A binder for this site had to cover the end of a helix and the loop after it, where acidic side chains and backbone polar groups sat among hydrophobic residues. Burying such groups strips them of water, a cost that new partners must repay. The target was a Desulfosarcina dinitrogenase iron-molybdenum cofactor biosynthesis domain-containing protein, and the binder was a nanobody. All structures and binding outcomes here were predictions, with no experimental measurements behind them.

Target sequence: MTKIAIPTFRKRVSPVFDTCKHMLVINCKNGSEVGRESIFLDNMTLNERCRIIENLGVTVIICGGISEAFGKILKCVKIELTNGIAGEVEDVLSAYLDGCLDTPKFYMPGFNPNGERK

Starting nanobody: QVQLVESGGGSVQAGGSLRLSCAASGSTLSDYLNAWFRQAPGKGREGVAVIGKLTYYTDAVKGRFTISQDNAKNTLYLQMNSLKPEDTAMYYCAARELGFRGGNPFDPESYDYWGQGTQVTVSS

Computed backbone of the complex, before any changes:
Amino acid sequence: MTKIAIPTFRKRVSPVFDTCKHMLVINCKNGSEVGRESIFLDNMTLNERCRIIENLGVTVIICGGISEAFGKILKCVKIELTNGIAGEVEDVLSAYLDGCLDTPKFYMPGFNPNGERK
Amino acid sequence: QVQLVESGGGSVQAGGSLRLSCAASGSTLSDYLNAWFRQAPGKGREGVAVIGKLTYYTDAVKGRFTISQDNAKNTLYLQMNSLKPEDTAMYYCAARELGFRGGNPFDPESYDYWGQGTQVTVSS
């Protein structure tokens, strides 16, 4: 069982996690989605966002931009963080489940695959 | 365990087309991430196209090659159009089980099952 959180803006991965208003949480089992819920984050601090993520049992985050400070906070609570991702949420989720998320089609604009994302 | 057998290779002139087939048995292709790889003489095996829930292509073939899958026939296809001499290689189909595995889907090390290959030769 894996719980994946994706910060969202409309139908796309949010360009900024620190201040996004919506986050999608997807429950996956054996490579398949078995459930999802939408979480409203508006006006929450980084500490409040981290607490919600922990309480939901999230183990994977797929996001666009994230501050260094928030990234460190999330890594300290043993969450697998993949940042610098852009695209339609459904395509990003499908690519994650395919094991194909690390492909140029999902890099944020201006991302240099030779050194800016690892 | 899935077994994979390629066919459809051959010789064509530059600008031509070929369609490769990969017949699978022992397991259903829809349970796998399936791919085409190629190996030119004196070079390493390189990814070409991958199909799972979505399709994925290297820049060298994007727009010219199309990967597809017929689940009723349990067969993977590669339609190759606008062929160039640089496309000359032994072409292999490959599969790995679907899951949350990391790694580059165009890395041959990430695939568990392989066919014997089919030769494609593109002359000028």

Numbering ran sequentially along each chain, without an antibody scheme. Initially, binder L33 in CDR1 and K53, L54 and Y56 in CDR2 surrounded target D98, while binder T55 made a backbone hydrogen bond to target K105. In CDR3, R96 bonded to the backbone of target G99, F100 rested on target Y96, and P105 on target C100 and T103. Each round applied swaps to the incumbent, the best design so far.

Round 1 introduced L98R, F100P, R101G and G102R; the binder was now predicted to bind more readily. Binder L98 had only grazed target D98, whereas R98 formed a salt bridge with it. Binder P100 kept the contact with target Y96 and added L97, and binder G99 gained backbone bonds to target L97 and D98. Neither G101 nor R102 in the binder held a steady contact. Pairing the acid plausibly helped, although no swap was isolated. All four were carried forward.

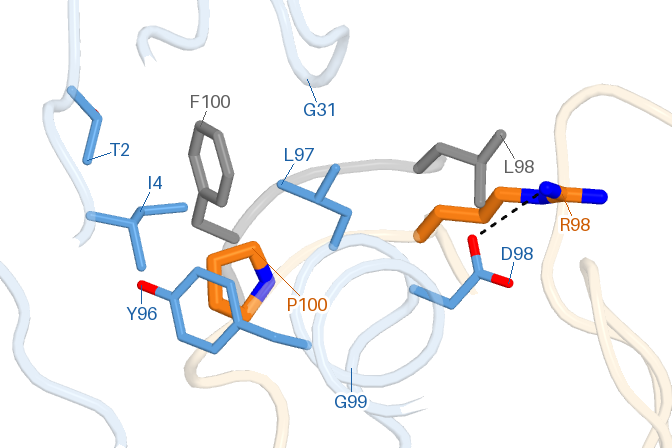
F100P and L98R near target Y96, L97 and D98, with old side chains gray, new ones orange and target residues blue. Only one of the repeated predictions is pictured each time, with dashes for its possible hydrogen bonds; the text follows the consensus of the predictions, so the two can differ.

Under G52D and L54I in round 2, predicted binding was far worse. Binder G52 had barely reached target D98, and the aspartate put another negative charge beside that acid. Binder residue 54 moved from target D91 to K105, and the backbone bonds of binder K53 and T55 disappeared. Repulsion and crowding were likely contributors.

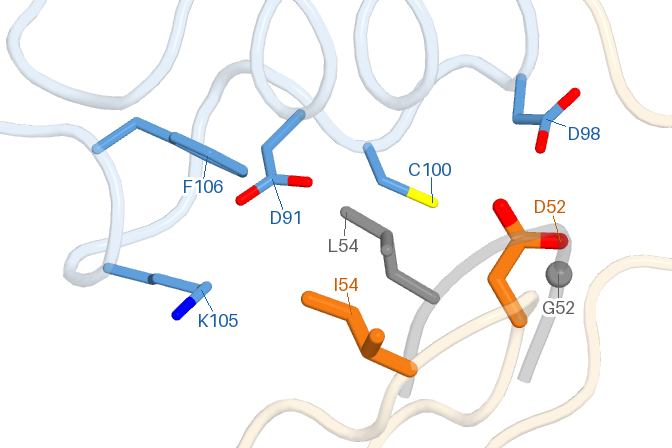
L54I and G52D with target D91, D98, C100 and K105.

In round 3, the Y56F and P105K variant's modelled grip was looser than the incumbent's. Binder F56 kept the tyrosine's packing against target C100, T103, K105 and F106. Binder K105 gave up the proline's contact with target T103 and bonded to the backbone of target D102, while binder T55 lost its bond. The unchanged ring contacts made the proline's removal the likelier cause.

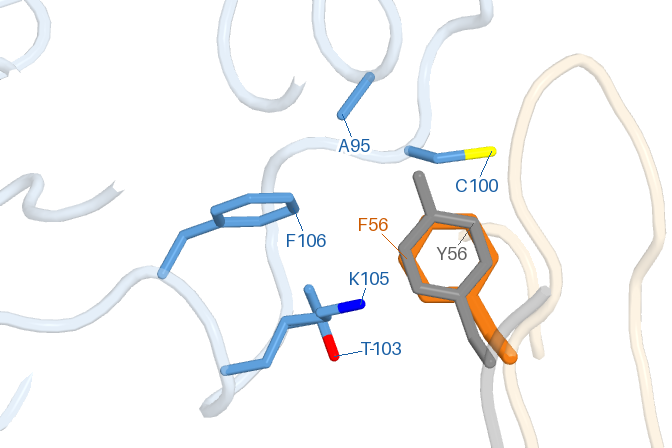
Y56F beside target C100, T103, K105 and F106.

As for Y56R and G99P in round 4, the binder ended up with far worse predicted binding. The pose shifted, and binder R56 gained a salt bridge to target D98 but abandoned T103, K105 and F106. Binder P99, lacking an amide hydrogen, lost the glycine's backbone bonds to target L97 and D98. An extra charge pair apparently could not offset these losses.

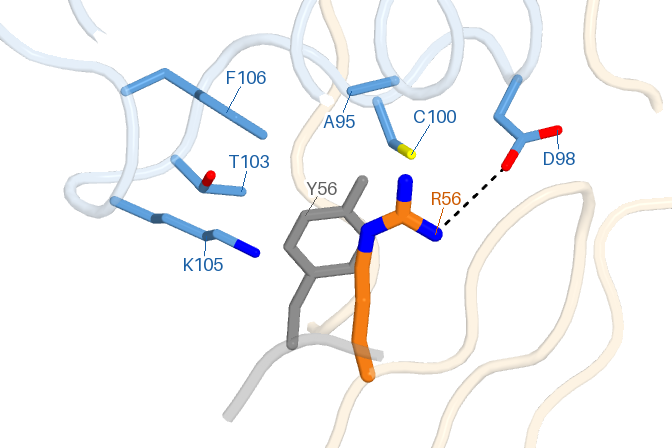
Y56R among target D98, C100, T103, K105 and F106.

With V50I and P105L in place for round 5, the binder was expected to bind far worse. Binder V50 had brushed target C100, and binder P105 had lain against target C100 and T103. The variant could not be placed reliably, so crowding by the larger side chains remained a guess.

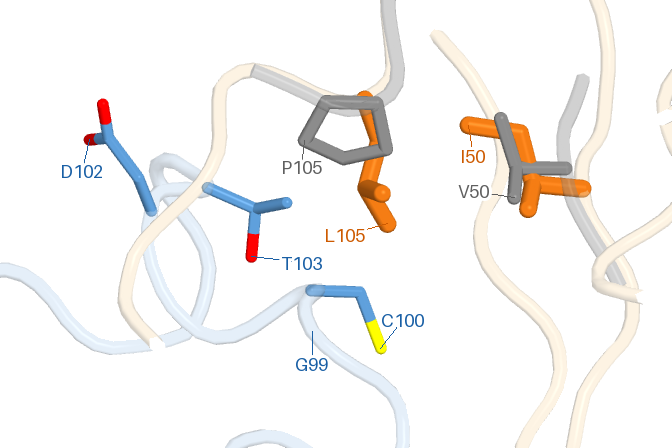
P105L and V50I with target C100, D102 and T103.

Round 6 brought T28P, K53R, Y56F and G99I; the binder was predicted to bind about as before. Binder R53 added a salt bridge to target D98 and a bond to the backbone of target G31. Binder I99 lost the backbone bonds to target L97 and D98, though binder G101 gained one to target Y96. Binder F56 packed as before, and residue 28 stayed out of contact. Gains and losses may have cancelled, and the incumbent stayed.

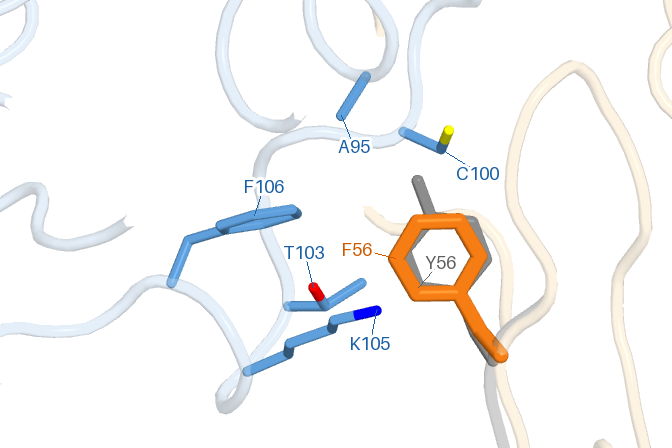
Y56F with target A95, C100, T103, K105 and F106.

Under round 7's L33W and K53R, computed binding was far worse. Binder W33 traded the leucine's contact with target C100 for packing and a hydrogen bond at target D98, which binder R53 again salt-bridged. The pose moved, and binder Y56 left target K105 and F106. Since round 6 had accommodated R53, the bulky indole was the likelier culprit.

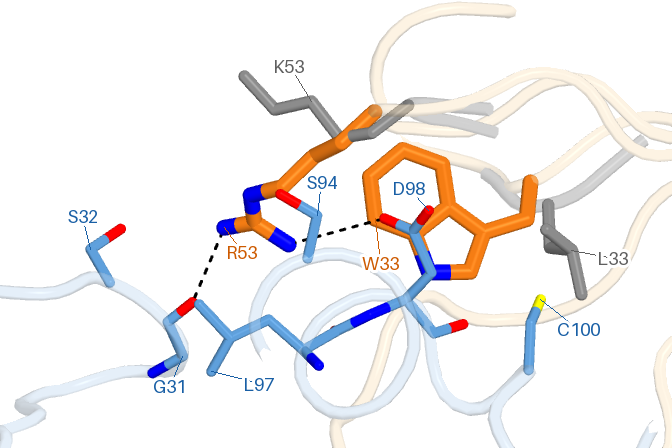
K53R and L33W near target S94, L97, D98 and C100.

The R96N and F106T variant of round 8 had a far looser predicted grip. Binder N96 lost the arginine's bond to the backbone of target G99, probably for lack of reach, and binder T106 lost a faint contact with target T103. CDR3's backbone bonds also changed partners, suggesting that one or both original residues helped position the loop.

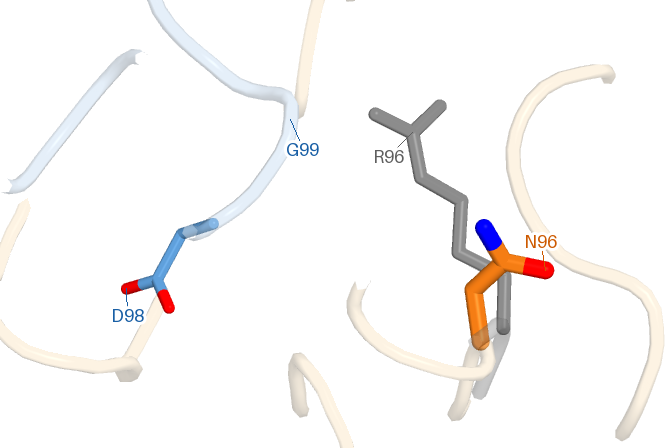
R96N beside target D98 and G99.

As for L33V and K53R in round 9, the binder came out with better predicted binding. Binder V33 touched target D98 as well as C100, and binder R53 added a salt bridge to target D98 while keeping the lysine's backbone bond. This variant differed from round 7's only at position 33, where a small side chain seemed to fit much better than tryptophan. Both swaps entered the incumbent.

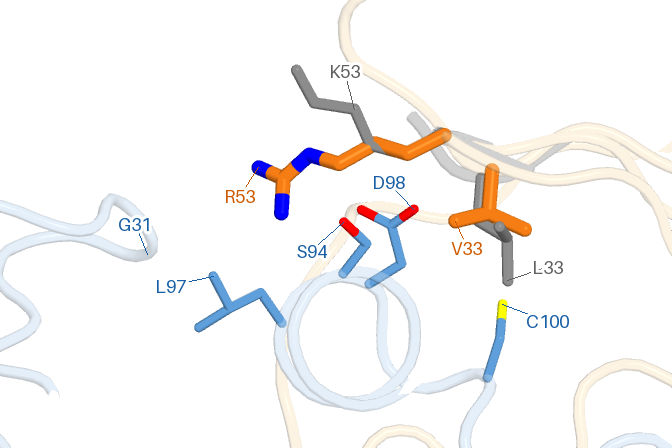
K53R and L33V near target S94, D98 and C100.

With R98W and G103N in round 10, the binder was expected to bind worse. Binder W98 exchanged the salt bridge with target D98 for a bond to the backbone of target L97. Binder N103 gained a backbone bond to target D102, where glycine had only skimmed target G99, but binder V33 lost its packing. The lost charge pair and packing plausibly outweighed the new bonds.

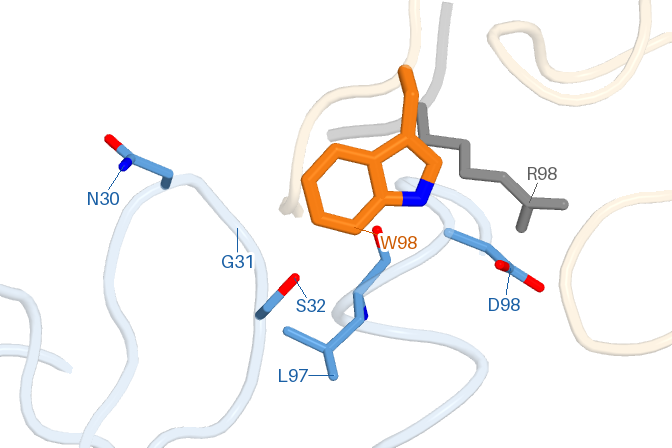
R98W with target G31, L97 and D98.

Round 11 introduced G99T and G103F; the binder was now predicted to bind more readily. Binder F103 settled against target G99, which the glycine had hardly reached, and paired its backbone with those of target L101 and D102. Binder T99 kept the backbone bond to target G99 but lost that to L97, while binder G101 gained one to target Y96. Replacing flexible glycines may have steadied CDR3 along the target's backbone. The pair was carried forward.

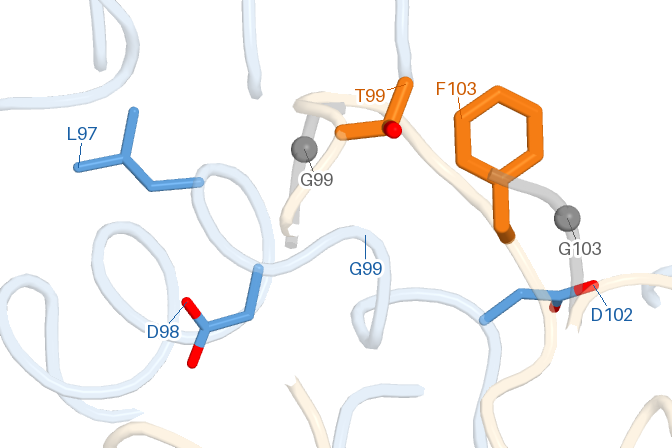
G99T and G103F alongside target L97, D98, G99 and D102.

Under R53K and G101R in round 12, modelled binding was worse. Binder K53 retained the packing and backbone bond but lost the salt bridge to target D98, while binder R101 preserved the glycine's bond to target Y96. This suggested that arginine's longer reach and broad guanidinium suited position 53, although a cost at 101 could not be excluded.

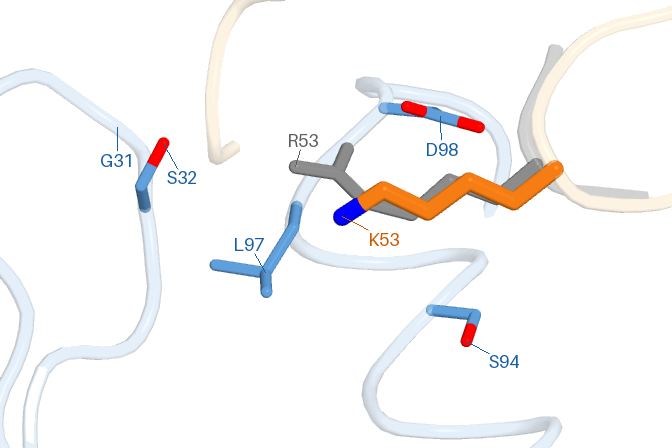
R53K beside target S94, L97 and D98.

In round 13, the V33Y and L54F variant's predicted grip was far looser. Binder V33 had contacted target D98 and C100, and binder L54 target D91 and S94. No dependable pose emerged to explain the result, though it echoed the trouble with a large ring at position 33 in round 7.

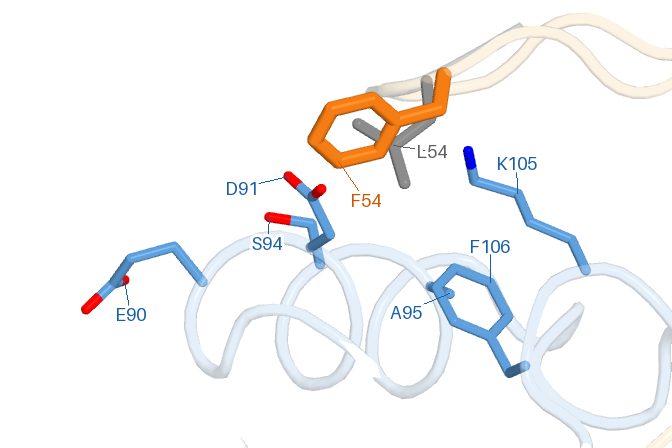
L54F with target D91, S94, A95 and K105.

As for G52L and G101E in round 14, the binder ended up far worse in predicted binding. Binder L52 pressed on target D98, which glycine had only brushed, and binder V33 lost its contacts. Binder E101 lost the backbone bond to target Y96. Taken with round 2, this hinted that position 52 had little room even for an uncharged side chain.

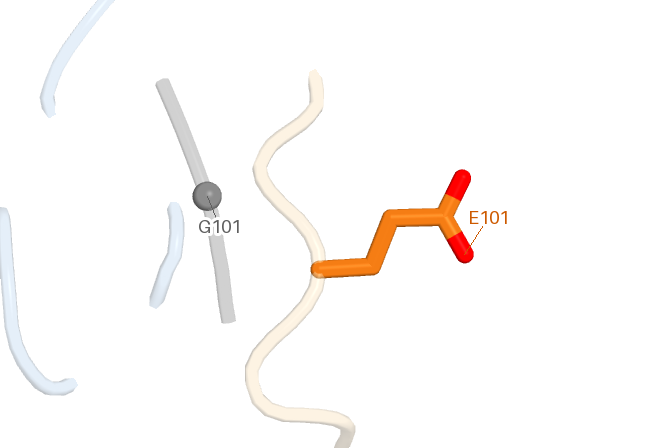
G101E, with the old binder laid onto the new pose and no target residue close enough to draw.

With Y32L, T55P, Y56F and S110R in round 15, the binder was expected to bind about the same. Binder P55 lost the backbone bond to target K105, and binder F56 exchanged target K105 for F106. Binder R110, at a previously idle position, bonded to the backbone of target G99, perhaps compensating. Binder residue 32 made no steady contact either way. The incumbent was retained.

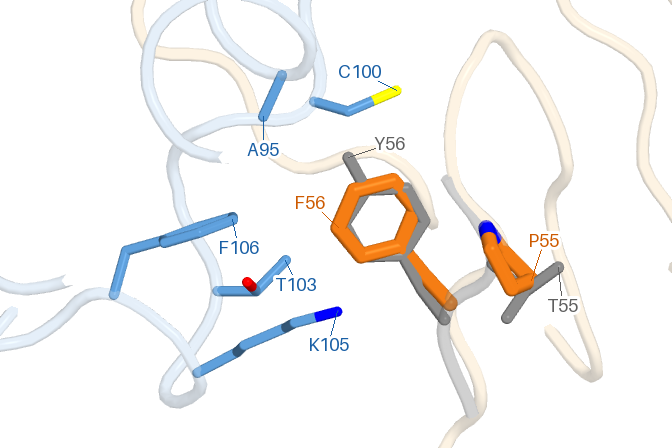
Y56F and T55P near target C100, T103, K105 and F106.

Round 16 brought V50F and G101L; the binder was now predicted to bind far less readily. Binder F50 lay against target C100 and T103, where valine had just grazed C100. However, binder L101 lost the backbone bond to target Y96, and binder R96 and R102 lost their bonds to the target backbone. The added packing apparently came at the expense of CDR3's fit.

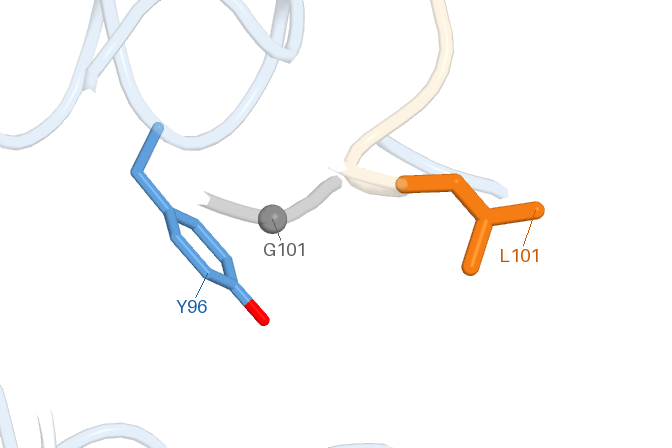
G101L beside target Y96.

Under V50S and G101L in round 17, computed binding was far worse. Binder S50 lost the valine's light touch on target C100, binder L101 again lacked the bond to target Y96, and binder R102 lost its bond to target N83. The repeat cast suspicion on G101L, but position 50 had changed both times.

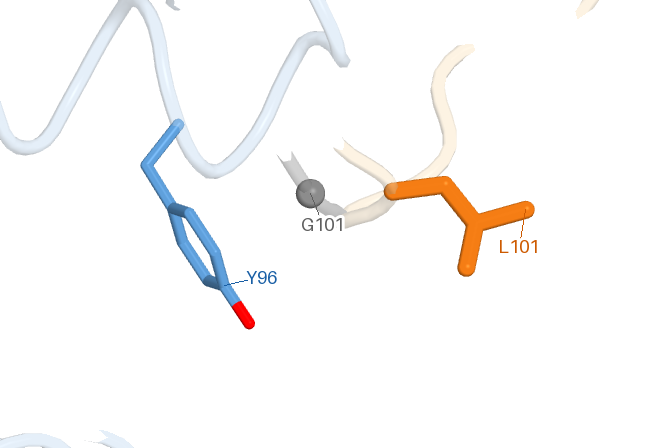
G101L with target Y96.

The best design was the incumbent from round 11, carrying L33V, K53R, L98R, G99T, F100P, R101G, G102R and G103F. It was predicted to bind far better than the start, with a confidently modelled interface.

Final nanobody: QVQLVESGGGSVQAGGSLRLSCAASGSTLSDYVNAWFRQAPGKGREGVAVIGRLTYYTDAVKGRFTISQDNAKNTLYLQMNSLKPEDTAMYYCAARERTPGRFNPFDPESYDYWGQGTQVTVSS

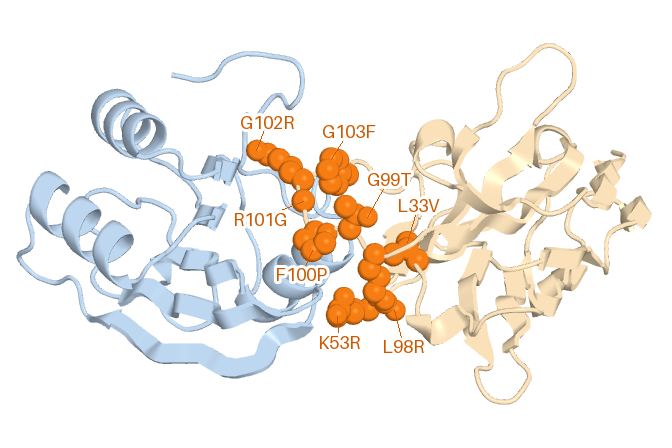
The whole final complex, with the target pale blue, the binder pale orange and side chains that differ from the start as orange spheres.

The predictions favored enclosing target D98 with arginines at binder positions 53 and 98 and a compact hydrophobic residue at 33. Around that center, binder L54 covered target D91 and S94, while an aromatic ring at binder 56 and proline at 105 covered target C100 and T103. They also favored a CDR3 that followed the target's backbone, bonding through binder R96 and R102 and the main chain of T99, G101 and F103, with binder P100 against target Y96 and L97.

Because swaps came in groups, the cautions at individual positions remained inferences. The predictions favored keeping the binder's glycines at 52 and 101 and its valine at 50. They ran against large rings at binder 33, an acid beside target D98, and new contacts bought by giving up the binder's interface arginines, its ring at 56 or its proline at 105.